Side-chain changes in a minibinder for cysteine dioxygenase

The target is a bacterial cysteine dioxygenase.

Target sequence: MGFTLESFASECHRILKEDPSPTGREKIRNLVQDALKDKTFIASYVNDNTPDRQVIYEDPELGFCICAHVNRDAREANPHDHGSSWAIYGLAFGETEMSDWEVLEPAAESKPGTVRRGKVYTLKPGMAHIYNEGNVHSPKRVAATGLLRIEGKNTQKMKRFAYKAI

Starting minibinder sequence: SLFMSPSAHARFLARLAQRNYEFVERLLVMAERRARGEDTSLYVDIDGENPTVEQAQEELRYARARLERMRAAAAQ

Co-folded model of the target and the binder:
Amino acid sequence: MGFTLESFASECHRILKEDPSPTGREKIRNLVQDALKDKTFIASYVNDNTPDRQVIYEDPELGFCICAHVNRDAREANPHDHGSSWAIYGLAFGETEMSDWEVLEPAAESKPGTVRRGKVYTLKPGMAHIYNEGNVHSPKRVAATGLLRIEGKNTQKMKRFAYKAI
Amino acid sequence: SLFMSPSAHARFLARLAQRNYEFVERLLVMAERRARGEDTSLYVDIDGENPTVEQAQEELRYARARLERMRAAAAQ
């Protein structure tokens, strides 16, 4: 079955309105993995014109965002979370080595948190992964990577505190 | 509801592109502060990636081009 942005966003809305908890987010992760199989849908939003970050939908009632990214540079990001939001990373192309980080000291406005590296795993095309509130993670990529992402809130509007690795 | 006419959707996409452009302008300001030696270490930029001035300038070019395309589509 083919996706449109409208049909994908409508199904996200239905699921999250019924169950905004991590259980509902697992259903969203499964939906993202189905959408990643739809080559026409993905190419419409994750392509050569896609910037590093692009919000393509923001839900007027629930506030969640659908984002498309094409990251062209090799980079390793610092450990971070999404503030008071959660996120789902769906890989359309490329590969990302993800690290999860154990929080040893929480972050605050005046002081970075401290973290220790935990699990390291690979996201490959077609895979989607959930980062709930407070889940500290960092991507590392060595080549261009395309993503379909869902964020619980528009993180462009919020402060996100730093973590320091030990 | 979530469903809009094609013209209402195009205007919505133009508003989102405008917000993204403004966000990338702030990333550039922060990158310029870091380049001047100001301490911005209490916060991270998008996704834990703190762009250089050059990187933020390139991101701004992409964001501007998208905004122009979305506005043109919304005007039709």
């Amino acid at each position: 079955m083919g996706f449109t942005l409208e049909s994908f966003a409508s199904e996200c809305h239905r699921i999250l309105k019924e169950d905004p908890s991590p259980t509902g987010r697992e259903k969203i992760r499964n939906l993202v993995q189905d959408a990643l199989k739809d080559k026409t849908f993905i190419a419409s939003y994750v392509n050569d014109n896609t910037p590093d970050r692009q919000v393509i939908y923001e839900d007027p009632e629930l506030g969640f965002c659908i984002c498309a990214h094409v990251n062209r540079d090799a980079r390793e990001a610092n450990p971070h979370d999404h503030g008071s939001s959660w996120a789902i990373y769906g890989l359309a192309f490329g590969e990302t080595e993800m690290s999860d980080w154990e929080v040893l000291e929480p972050a605050a406005e005046s002081k970075p948190g401290t973290v220790r590296r935990g699990k390291v795993y690979t996201l490959k095309p077609g895979m989607a992964h959930i980062y709930n509130e407070g889940n500290v993670h960092s991507p590392k990529r060595v080549a261009a990577t395309g993503l379909l992402r869902i964020e619980g809130k528009n993180t462009q509007k919020m402060k996100r505190f730093a973590y320091k690795a030990i | 509801s979530l469903f809009m006419s094609p013209s209402a959707h195009a205007r919505f996409l133009a508003r989102l592109a405008q917000r993204n452009y403004e966000f990338v302008e702030r990333l550039l300001v922060m990158a310029e502060r870091r380049a001047r030696g100001e301490d911005t270490s209490l916060y991270v930029d998008i996704d834990g990636e703190n762009p250089t001035v050059e990187q933020a300038q390139e991101e701004l070019r992409y964001a501007r081009a998208r905004l122009e395309r979305m506005r043109a589509a919304a005007a039709q």

Every structure and every effect on binding described here is a computed prediction, not a measurement.

Round 1 makes the change L16E in the binder's first helix, where the leucine lies against V55, I56 and Y57 on a target strand. The result is a large predicted gain, and this variant becomes the best design so far. The glutamate still touches target V55 and adds a hydrogen bond to target N154, while binder H9 gains one to the backbone of target I56. These bonds may outweigh the costs: E16 sits near the negative charge of target E58, and binder R19 loses its salt bridge to that residue. A spot that looks hydrophobic can evidently suit a side chain with a greasy stem and a polar tip.

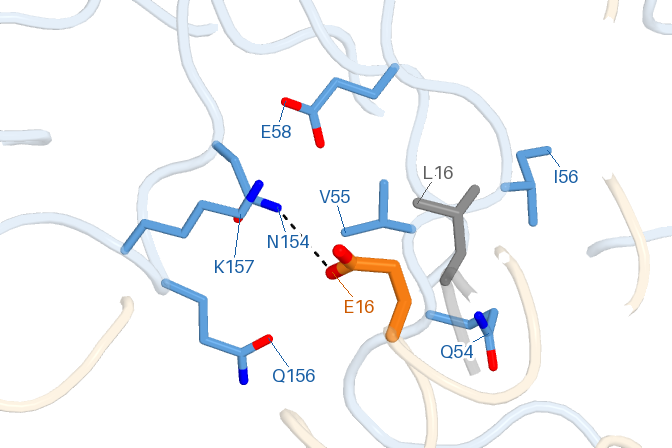
L16E, with the old side chain in gray, the new one in orange and target residues including V55, E58 and N154 in blue. The close-ups each come from a single predicted structure, whose polar contacts are dashed; the description keeps to bonds found in a majority of the models.

Round 2 tries I46Y/D47Q in the long loop between the binder's helices. I46 touches target Q156, while D47 forms a salt bridge with target R149 and bonds through its backbone to target H80. The pair ranks lower than the best design so far and is dropped. Y46 rests against target R53, and Q47 only grazes target D52, H80 and R160. Losing the charge that pairs with R149 is a likely cause, though the tyrosine could share the blame.

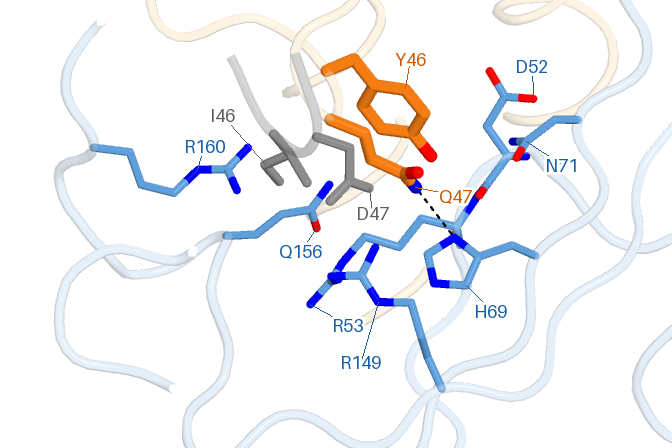
I46Y/D47Q, with target residues including R53, R149, Q156 and R160.

Round 3 combines L13I/N50L. In the first helix, L13 contacts target I56, and in the loop, N50 hydrogen bonds to target N78 and the backbone of target E76. Together the changes are predicted to impair binding severely, so neither is kept. I13 still meets I56 and adds a backbone hydrogen bond to target Q54, but L50 finds no lasting contact. A hydrophobic residue may be a poor match for that polar patch, or isoleucine, which branches close to the backbone, may sit less comfortably in the helix. This round cannot separate the two.

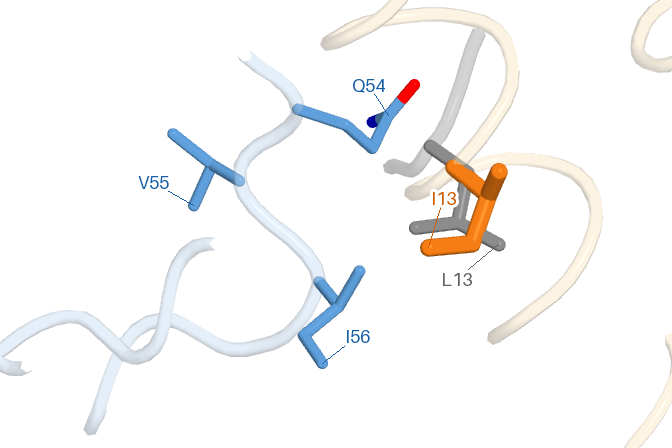
L13I beside target Q54, V55 and I56.

In round 4, G48M puts a side chain on a loop glycine whose backbone hydrogen bonds to the backbone of target N78. Predicted binding is about the same, and the glycine stays. Methionine preserves the bond, with some contacts gained and others lost elsewhere. Because the interaction runs through the main chain, it probably does not require glycine.

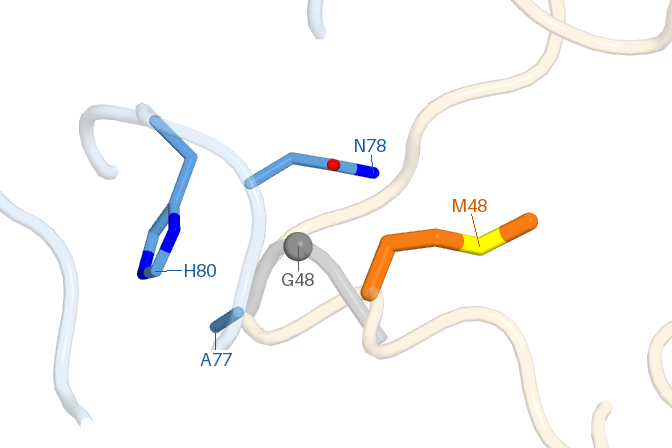
G48M with target A77, N78 and H80.

Round 5 tests G48Y/E49W, replacing the same glycine along with its neighbor, which forms salt bridges with target R75 and R141. This variant is predicted to destabilize the complex and is set aside. Y48 keeps the backbone bond to target N78, touches target H80 and hydrogen bonds to target R160. W49 lies against target R75 and A77, but the salt bridges are gone. Since position 48 tolerates methionine, the missing charge at 49 is the stronger suspect, although the bulk of the two rings may matter too.

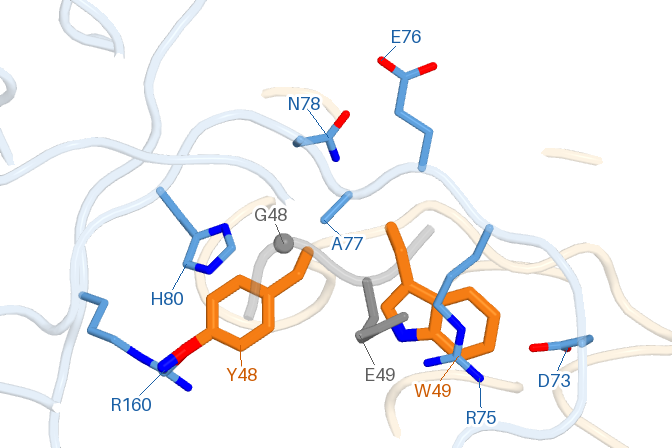
G48Y/E49W among target residues including R75, A77, N78, H80 and R160.

Round 6 swaps two amides for acids with N50D/Q55E. Binder N50 bonds to target E76 and N78, and binder Q55, in the second helix, touches target D73. The variant ranks about level with the best design so far and is not carried forward. D50 retains only the bond to N78. E55 gains a salt bridge with target R75 but also sits near the negative D73, so attraction and repulsion may roughly cancel.

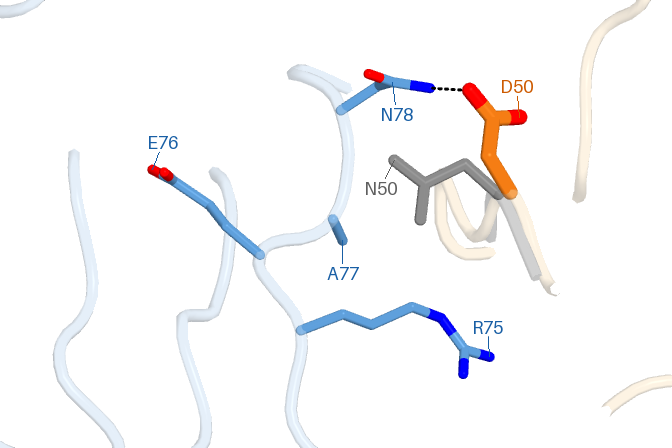
N50D next to target R75, E76, A77 and N78.

Round 7 makes Y62E in the second helix, where the tyrosine lies along target R72 and hydrogen bonds to it. The outcome is a predicted loss, and the tyrosine is retained. Glutamate does form a salt bridge with R72, but it also comes close to target D52, and binder E59 loses its hydrogen bond to the D52 backbone. The new ion pair probably cannot repay both the lost ring contact and the added repulsion.

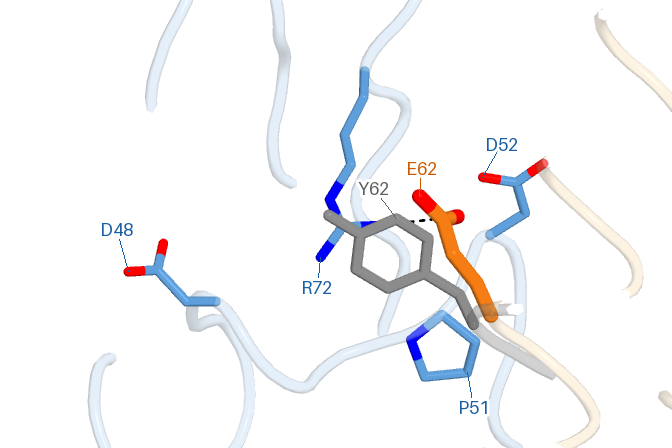
Y62E with target D48, P51, D52 and R72.

Round 8 moves near the binder's N-terminus with L2F, replacing a leucine that touches target H13. The ranking hardly moves, so the leucine remains. Phenylalanine contacts target P60 instead, apparently trading one small contact for another of similar worth.

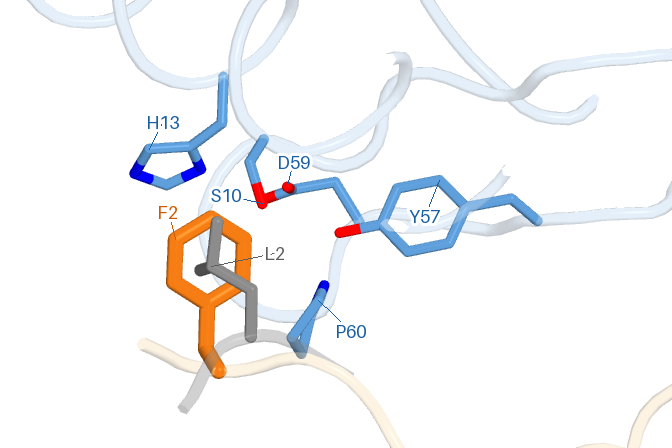
L2F near target residues including H13, Y57 and P60.

Round 9 tries R66L in the second helix. The arginine contacts target P51 and Q54 and hydrogen bonds to the latter. This change is predicted to improve binding, and it joins L16E in the best design so far. Leucine touches the same target residues without the hydrogen bond, and binder Y62 now also reaches target P51. A plausible reading is that a shorter, uncharged side chain lets this part of the helix settle against the proline.

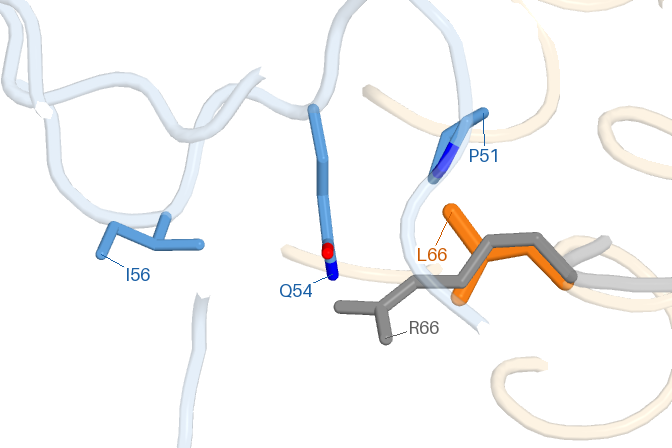
R66L facing target P51, Q54 and I56.

In round 10, V44T alters a loop valine that rests on target R160, F161 and A162. There is no clear predicted gain or loss against the new best design, and valine is kept. Threonine, similar in shape, still touches R160 and F161 and adds a hydrogen bond to the R160 backbone, but no longer reaches A162. That looks like an even exchange.

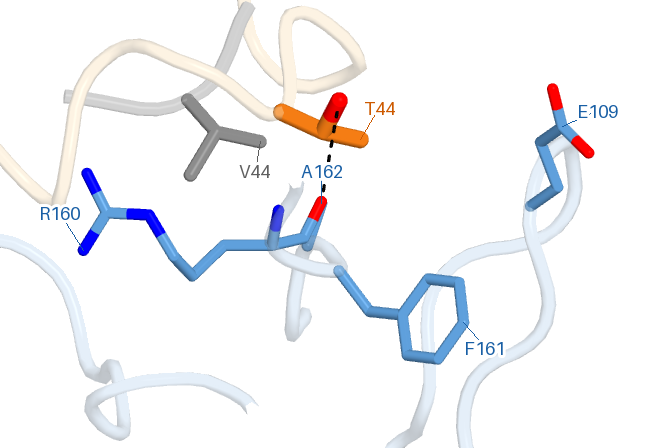
V44T with target E109, R160, F161 and A162.

Round 11 makes R19Q in the first helix, where the arginine lies against target K157, another positive residue. Predicted binding is essentially unchanged, and the change is not adopted. Glutamine only brushes target Q156 and K157. Removing the repulsion also removes most of the contact, which may be why nothing is gained.

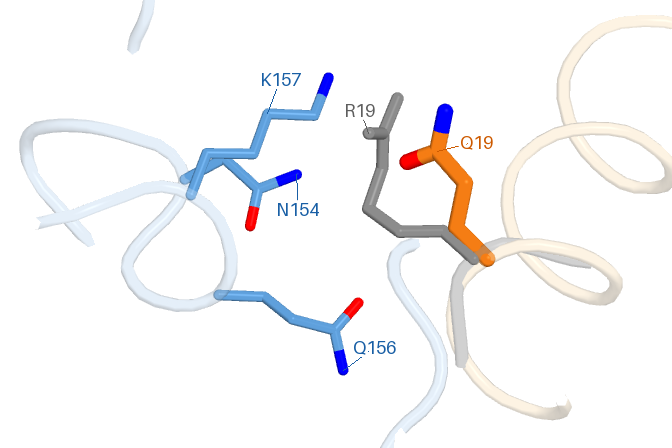
R19Q near target N154, Q156 and K157.

Round 12 returns to the valine that rests on target R160, F161 and A162, this time with V44M. It ranks about the same as the best design so far, which keeps its valine. Methionine leaves that stretch and touches target N78 instead. Taken with the threonine result, this suggests that position 44 has several comparable ways to meet the target.

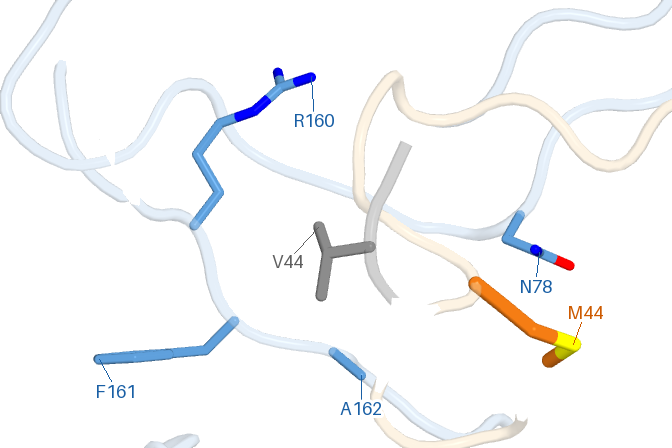
V44M with target N78, R160, F161 and A162.

Round 13 reverses a charge in the loop with D45K. The aspartate makes only glancing contact with target R160. The change is predicted to diminish binding sharply and is discarded. Lysine forms a salt bridge with target D52 and a backbone hydrogen bond to R160, but it sits near the positive target R75. Elsewhere, binder E16 loses its bond to target N154, and binder D47 ends up near the like charge of D52. The loop faces several target arginines, so a positive charge here may upset its placement even though the old residue touches so little.

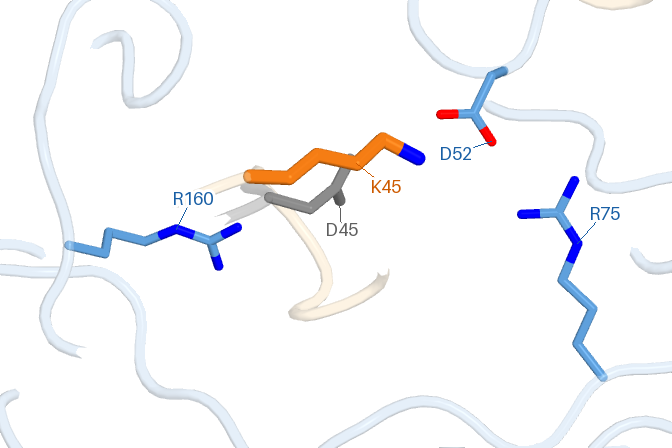
D45K with target D52, R75 and R160.

Round 14 changes both helices with F23R/L66N. F23 just skims target Q156, while L66 lies against target P51 and Q54. The pair is predicted to stabilize the complex, and both changes enter the best design so far. R23 forms a salt bridge with target D52, and N66 keeps the P51 contact while hydrogen bonding to Q54. Binder N20 shifts a hydrogen bond from target Q156 to D52, and binder D47 gains a salt bridge with target R53, although binder E16 loses its bond to target N154. Each new side chain finds a suitable polar partner, so either or both could account for the gain.

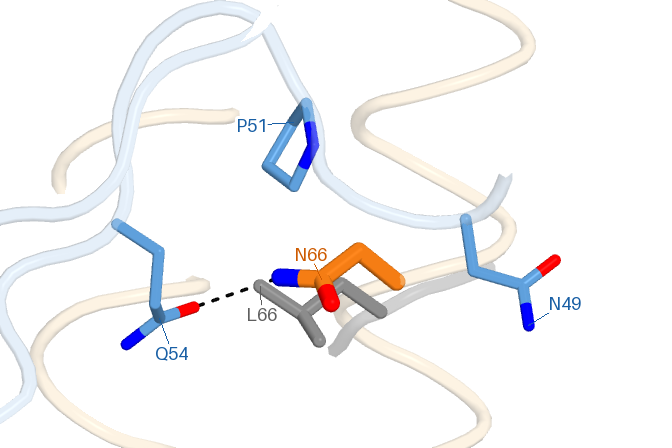
L66N beside target N49, P51 and Q54.

Round 15 tests N50D/E59Q. Binder N50 bonds to target E76 and N78, while E59 in the second helix bonds to the backbone of target D52 despite their matching charges. The predicted effect is about neutral, and neither change is kept. Q59 hydrogen bonds to target D52 and R75, whereas D50 nearly loses touch with N78. Relief of repulsion at one position may be offset by lost bonds at the other, or both effects may be small.

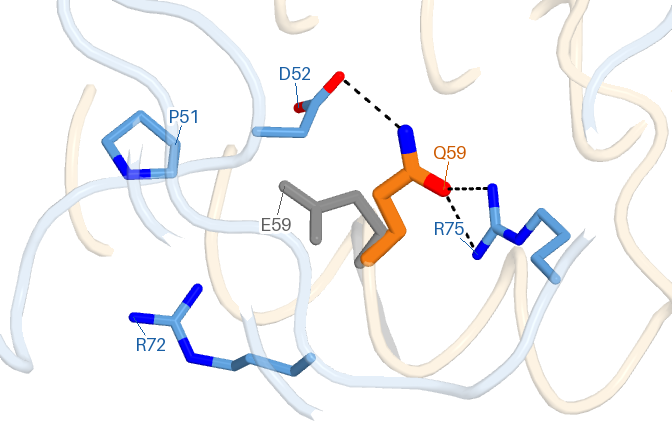
E59Q with target P51, D52, R72 and R75.

The best design overall is the one from round 14. It differs from the start by L16E/F23R/R66N, ranks far higher, and has a confidently predicted interface.

Final sequence: SLFMSPSAHARFLAREAQRNYERVERLLVMAERRARGEDTSLYVDIDGENPTVEQAQEELRYARANLERMRAAAAQ

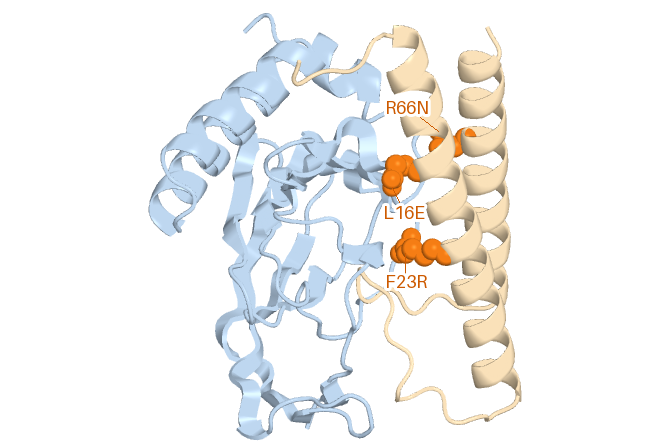
The whole final complex, with the target in pale blue, the binder in pale orange and the side chains of L16E/F23R/R66N as orange spheres.

For this target, the predictions favor a binder that pairs a modest hydrophobic patch with many well-matched polar contacts. On the first helix, binder F12 and L13 cover the target strand around V55 to Y57, helped by F3 near the N-terminus. At binder position 16, glutamate is strongly preferred to leucine, though its bond to target N154 is absent from the final model and may not be the whole reason. Binder N20 and R23 engage target D52. On the second helix, the predictions favor tyrosine over glutamate at 62, against target R72, and a compact, uncharged residue at 66, against target P51 and Q54. Leucine at 66 ranks above arginine on its own, while R23 and N66 are supported only as a pair.

In the binder's long loop, the predictions favor keeping the acids: D47 for target R53 and R149, E49 for target R75 and R141, and D45 despite its scant contact. A small polar residue is the safer choice at 50. The evidence for 47, 49 and 50 comes from paired changes, so it is less direct. Binder positions 2, 19 and 44 tolerate the alternatives tried, and 48 accepts methionine. The changes to avoid are a positive charge at 45, trading the loop's salt bridges for neutral or bulky side chains, and adding an ion pair without checking for a like charge next to it.